Exploring a nanobody interface with a DUF4251 domain

The target is a DUF4251 domain-containing protein from Acidobacteriota. Nothing here is measured in a laboratory: every structure is computed, and every outcome is judged from the modelled interface.

Target sequence: MNKSGLKMLSMVVLTLIGCASAQQVTKHVLTSDELKKAVPAEYFFRGQKAPVQLRNAVGFQLPDGKMMLAALVDASGYSTAIQQKYQGMLITETKLNVGGSSLPPGQYGFGFTADNKFMVMDVANSDVLSAAYQTDQALQHAVPLKLVEDGTGYKLYAGKKWIAIKAE

Starting nanobody: QVQLQESGGGLVQAGGSLRLSCAASGNRYGLLVLGWYRQAPGKEREFVAAIYFDGNTYYADSVKGRFTISRDNAKNTVYLQMNSLKPEDTAVYYCASTMGRYWGQGTQVTVSS

Residues are numbered sequentially along each chain, not by an antibody scheme. The binder's CDR1 sits against the target's helix around E34 and K37 and the neighboring M67, L69 and E93. CDR2 meets target I91, G106 and Q107, while CDR3 follows the stretch from K36 to F44. Each step makes one replacement in the baseline, the best design so far.

What does F to P at position 53 of the binder do?

Prediction: Affinity decreases sharply. In CDR2, F53 rests against target I91, E93 and G106, whereas the proline variant cannot be placed reliably. Proline removes the aromatic ring and restricts the backbone, and either could matter.

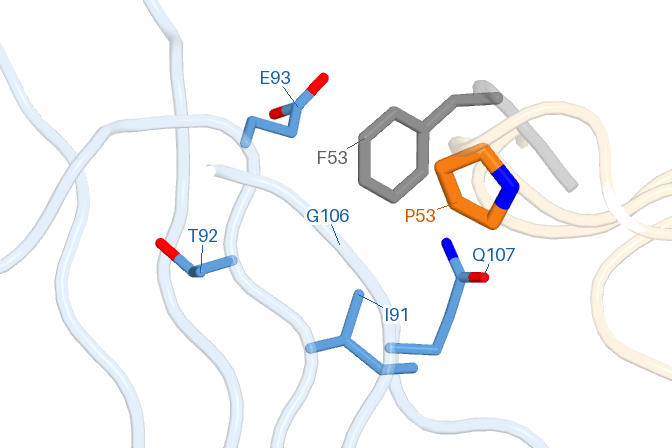
F to P at position 53, overlaid on the baseline pose near target I91, E93 and G106, with the old side chain gray, the new one orange and target residues blue. Throughout, dashed lines are the polar contacts of just the one model drawn; some don't hold up in repeat predictions, and the text doesn't count them.

How does T to V at position 98, in CDR3, fare?

Prediction: A large loss. T98 only grazes the target from K37 to A41, yet valine leaves the binding mode uncertain. The two side chains are similar in shape, so the missing hydroxyl may be responsible.

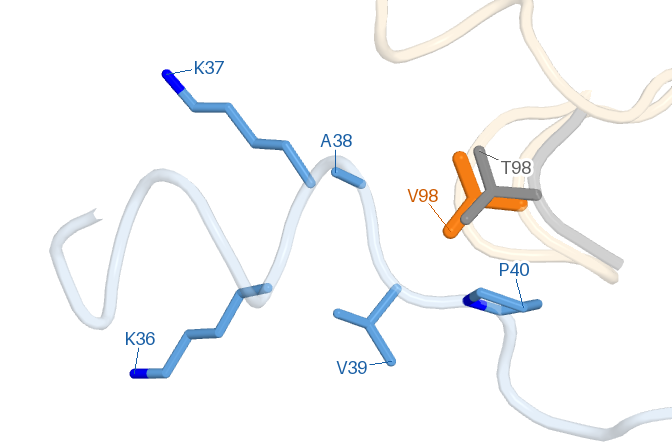
T to V at position 98, overlaid on the baseline pose beside target K36 to P40.

What follows from G to Y at position 26, in CDR1?

Prediction: Affinity increases. Neither residue holds a steady contact with the target, and binder Y29 even stops resting against target Q61, so the contacts do not explain the gain. Replacing a flexible glycine might steady the loop. Y26 enters the baseline.

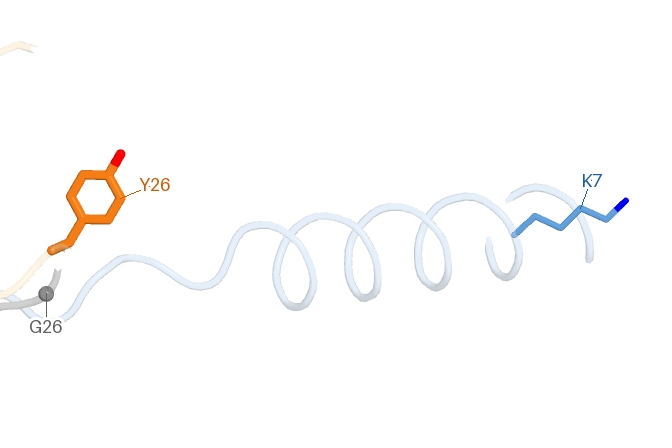
G to Y at position 26, shown with target K7.

What about Y to D at position 29, also in CDR1?

Prediction: Binding weakens greatly. Y29 hydrogen-bonds to target E34 and lies against E34, K37, A38 and M67. With aspartate, no dependable arrangement emerges, plausibly because it covers little of this surface and brings a negative charge toward E34.

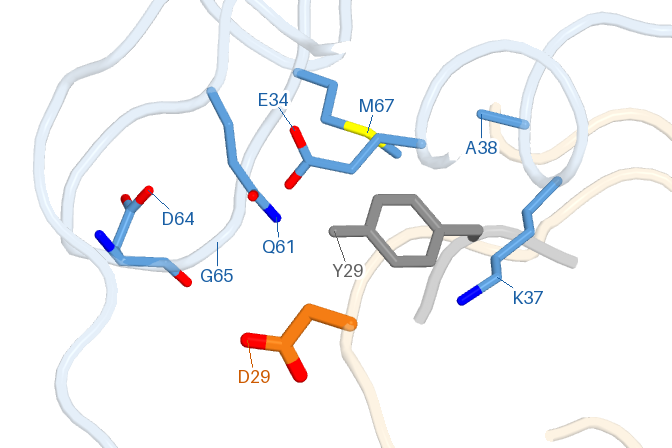
Y to D at position 29, overlaid on the baseline pose near target E34, K37, A38 and M67.

How does the binder respond to F to K at position 53?

Prediction: A steep loss, and the docking becomes uncertain. Lysine could in principle pair with target E93, but a flexible, charged chain is probably a poor substitute for a flat ring against I91 and G106.

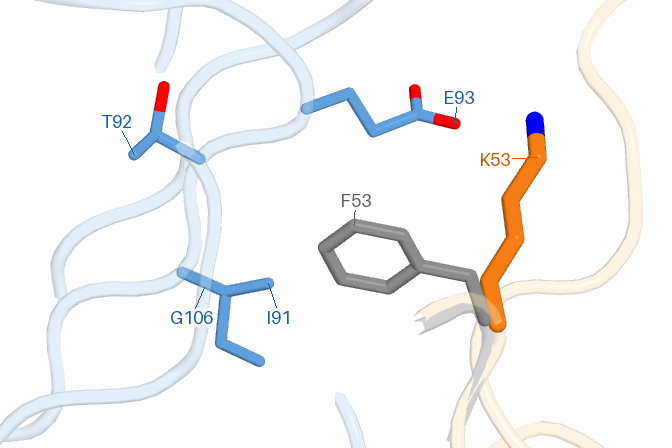
F to K at position 53, overlaid on the baseline pose near target I91, T92, E93 and G106.

What is the effect of Y to S at position 52, in CDR2?

Prediction: Affinity decreases substantially. Y52 leans on target Q107, while the serine variant finds no convincing fit. Serine keeps a hydroxyl but has little reach, suggesting that the ring's bulk matters.

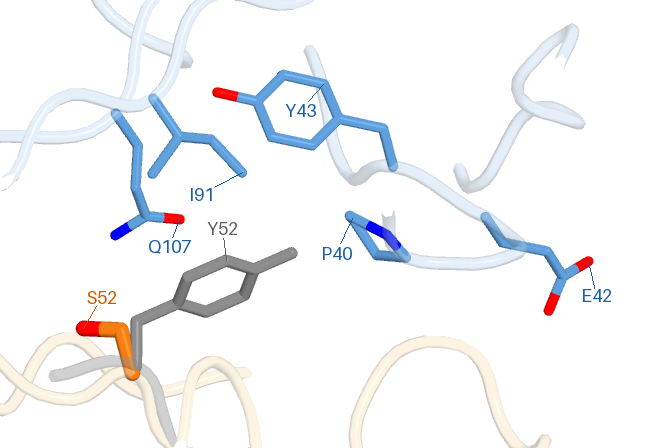
Y to S at position 52, overlaid on the baseline pose near target P40, I91 and Q107.

What happens with F to W at position 53?

Prediction: Binding strengthens. Tryptophan keeps the contacts with target I91, E93 and G106 and adds T92, so its broader ring seems to cover the patch better. Elsewhere, binder N56 regains a hydrogen bond to target Q107, T98 settles against A38, and R101 bonds to the backbone of P40. The baseline now carries Y26 and W53.

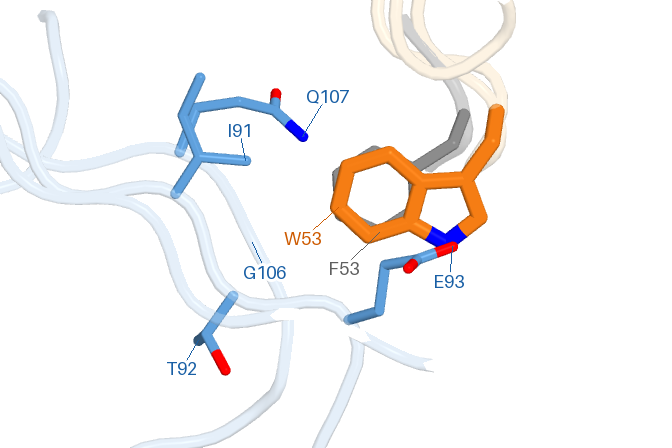
F to W at position 53, shown with target I91, T92, E93, G106 and Q107.

Where does Y to R at position 29 lead?

Prediction: To a large loss. In this baseline, Y29 hydrogen-bonds to target E34 and Q61 and also fits against K37, A38 and M67. Arginine gives no trustworthy complex. Although its charge complements E34, it presumably cannot reproduce the ring's fit.

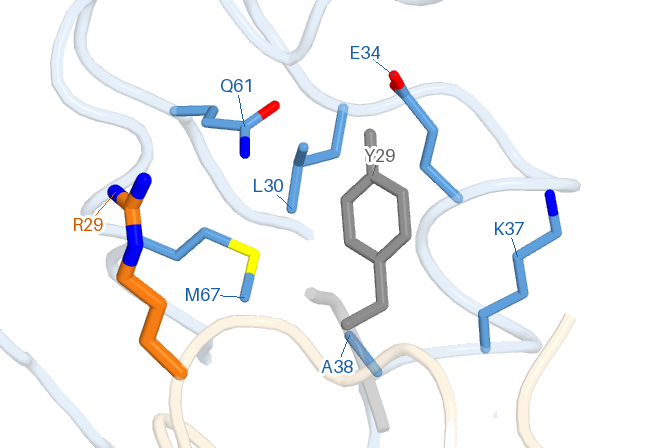
Y to R at position 29, overlaid on the baseline pose near target E34, K37, Q61 and M67.

How does W to H at position 53 compare?

Prediction: Affinity drops steeply. W53 spans target I91, T92, E93 and G106, but the histidine variant has no settled position. Histidine is smaller and more polar than tryptophan or phenylalanine, so aromatic character alone appears insufficient.

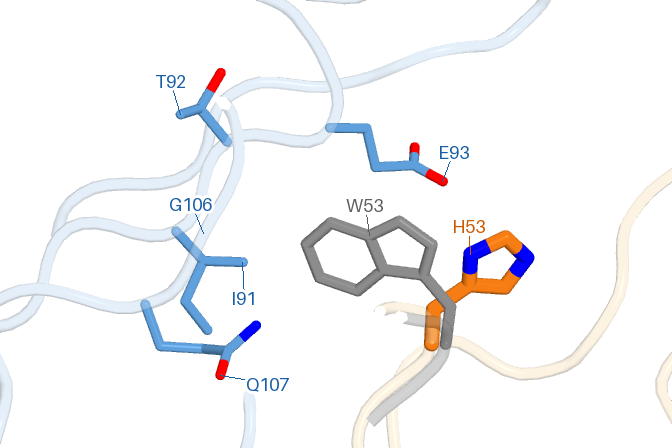
W to H at position 53, overlaid on the baseline pose near target I91, T92, E93 and G106.

What does D to E at position 54, in CDR2, bring?

Prediction: A major loss. D54 hydrogen-bonds to target Q107, and with glutamate the placement becomes doubtful. The charge is unchanged, which points to side-chain length and geometry.

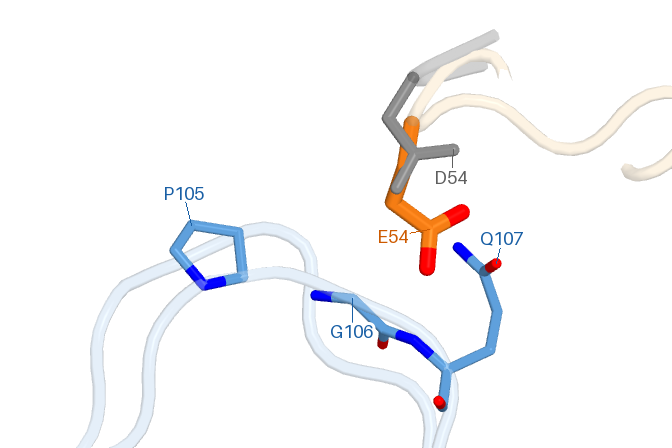
D to E at position 54, overlaid on the baseline pose near target P105, G106 and Q107.

What comes of Y to V at position 29?

Prediction: Binding weakens considerably, with no well-defined complex. Valine is hydrophobic, but it cannot form tyrosine's hydrogen bonds to target E34 and Q61, and is probably too short to bridge the helix and M67.

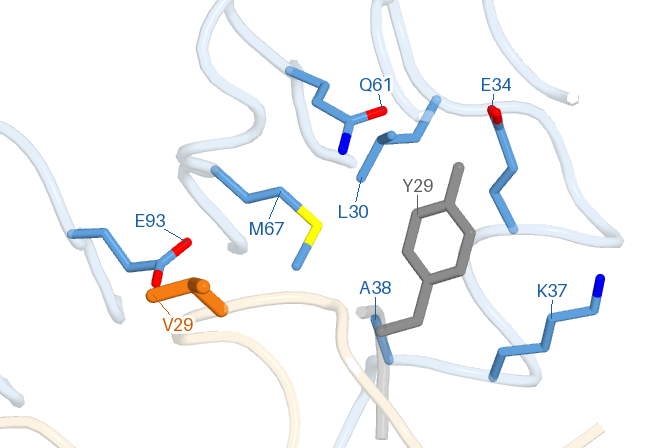
Y to V at position 29, overlaid on the baseline pose near target E34, A38, Q61 and M67.

How does Y to D at position 29 fare with W53 present?

Prediction: Again a large loss, and again an unresolved fit. The tryptophan in CDR2 apparently cannot make up for removing Y29 from its site among target E34, Q61 and M67.

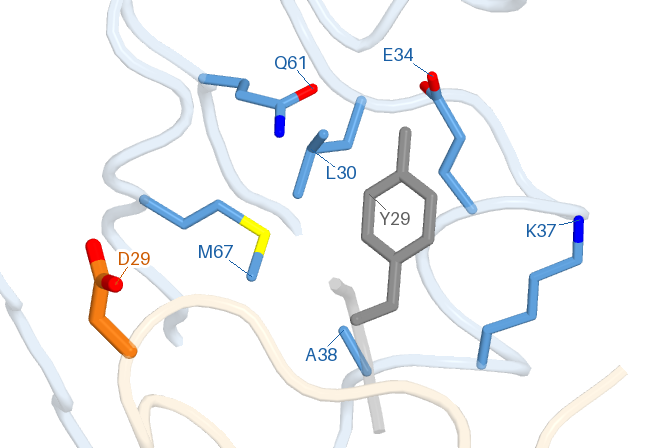
Y to D at position 29, overlaid on the baseline pose near target E34, K37, A38 and Q61.

What results from R to G at position 28, in CDR1?

Prediction: Affinity decreases greatly. R28 forms a salt bridge with target E93 and lies against G65, hydrogen-bonding to its backbone. Glycine merely brushes target Q61 and M67. Hydrogen bonds from binder Y29 to Q61 and from binder Y102 to the K36 backbone also disappear, suggesting that arginine helps seat the wider interface.

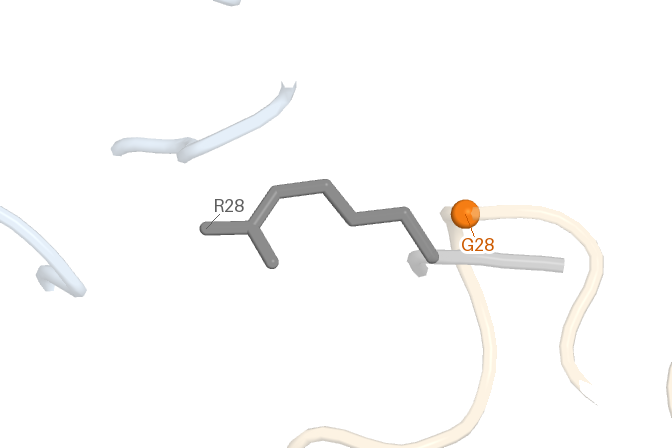
R to G at position 28, with the earlier binder overlaid on the new pose and no target residue close enough to draw.

What does R to Y at position 101, in CDR3, do?

Prediction: Binding becomes much weaker. R101 hydrogen-bonds to the backbone of target V39 and P40 and rests on A41, whereas the tyrosine variant docks ambiguously. Arginine's long reach and hydrogen-bond donors likely suit backbone carbonyls better than a rigid ring does.

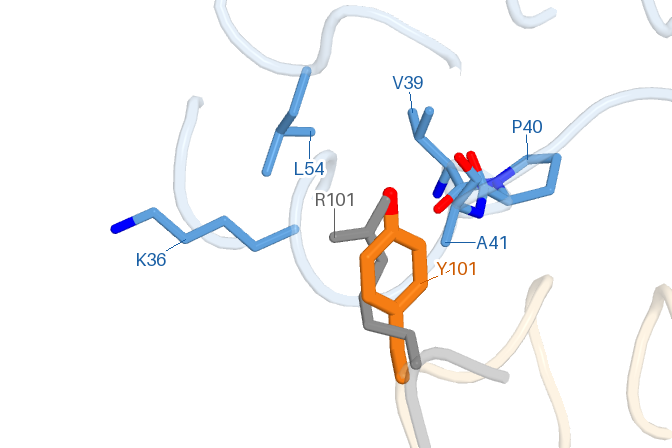
R to Y at position 101, overlaid on the baseline pose near target V39, P40 and A41.

What about T to V at position 98 in the current baseline?

Prediction: A large loss, as before, with no reliable placement. T98 now touches target A38 and shares a backbone-to-backbone hydrogen bond with A41. Valine has the same backbone groups, so the hydroxyl may act indirectly by shaping CDR3.

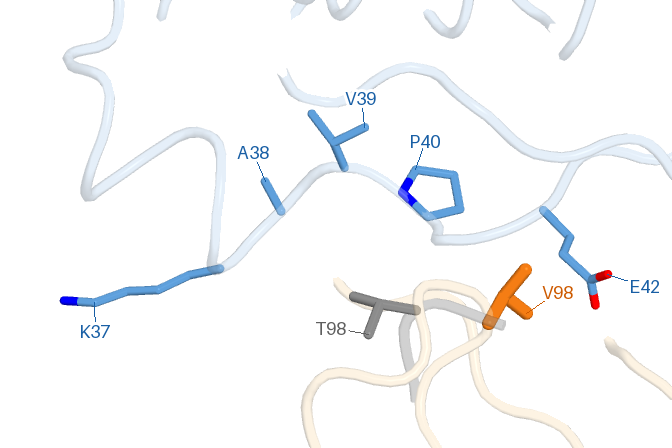
T to V at position 98, overlaid on the baseline pose near target K37, A38, V39 and P40.

What is the effect of G to S at position 30, in CDR1?

Prediction: Affinity decreases sharply. G30 only skims target K37, so its contacts do little to explain why the serine variant cannot be positioned with confidence. The loop may need a backbone shape that glycine allows, or lack room for a side chain.

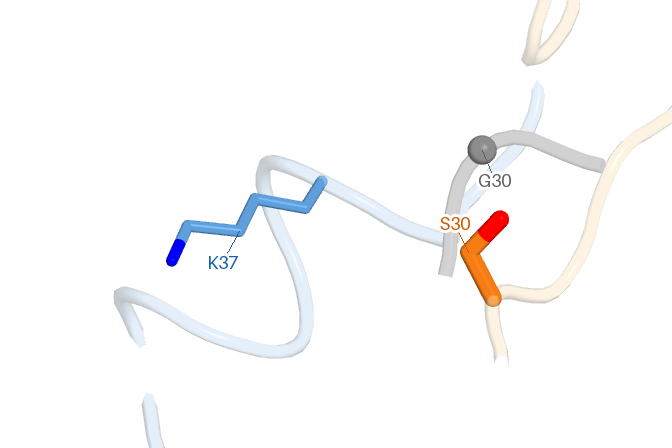
G to S at position 30, overlaid on the baseline pose beside target K37.

The best design combines G to Y at position 26 with F to W at position 53. Its modelled interface is confident, and its predicted affinity is far higher than at the start.

Final nanobody: QVQLQESGGGLVQAGGSLRLSCAASYNRYGLLVLGWYRQAPGKEREFVAAIYWDGNTYYADSVKGRFTISRDNAKNTVYLQMNSLKPEDTAVYYCASTMGRYWGQGTQVTVSS

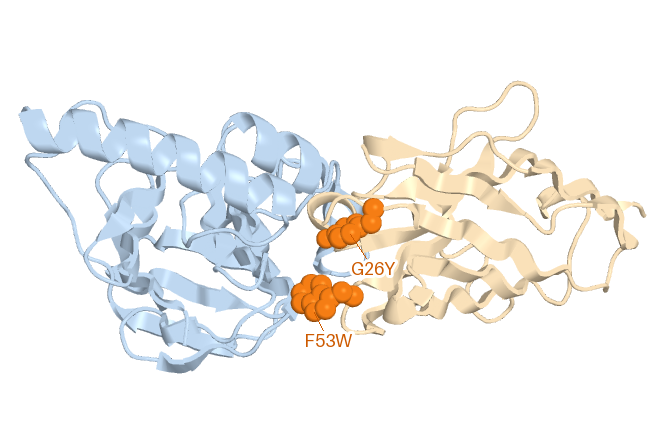
The whole final complex, with the target pale blue, the binder pale orange and the changed side chains, Y26 and W53, as orange spheres.

For this target, the predictions favor a large, mostly nonpolar aromatic at binder position 53, over target I91 to E93 and G106. Tryptophan leads phenylalanine, while proline, lysine and histidine fare poorly. At binder position 29 they favor tyrosine, combining a ring against the helix and M67 with hydrogen bonds to E34 and Q61, over aspartate, arginine or valine.

They also favor arginine at binder position 28 for target E93 and G65, and at position 101 for the V39 and P40 backbone. Target Q107 is well served by the binder's bulky Y52 and short, acidic D54. Binder L32, F47, N56, Y58, M99 and Y102 also make contact but are untested. Tyrosine is preferred to glycine at position 26 despite having no steady contact. Finally, the predictions argue against even modest-looking replacements of binder G30, D54 and T98, where loop shape and exact geometry seem to count.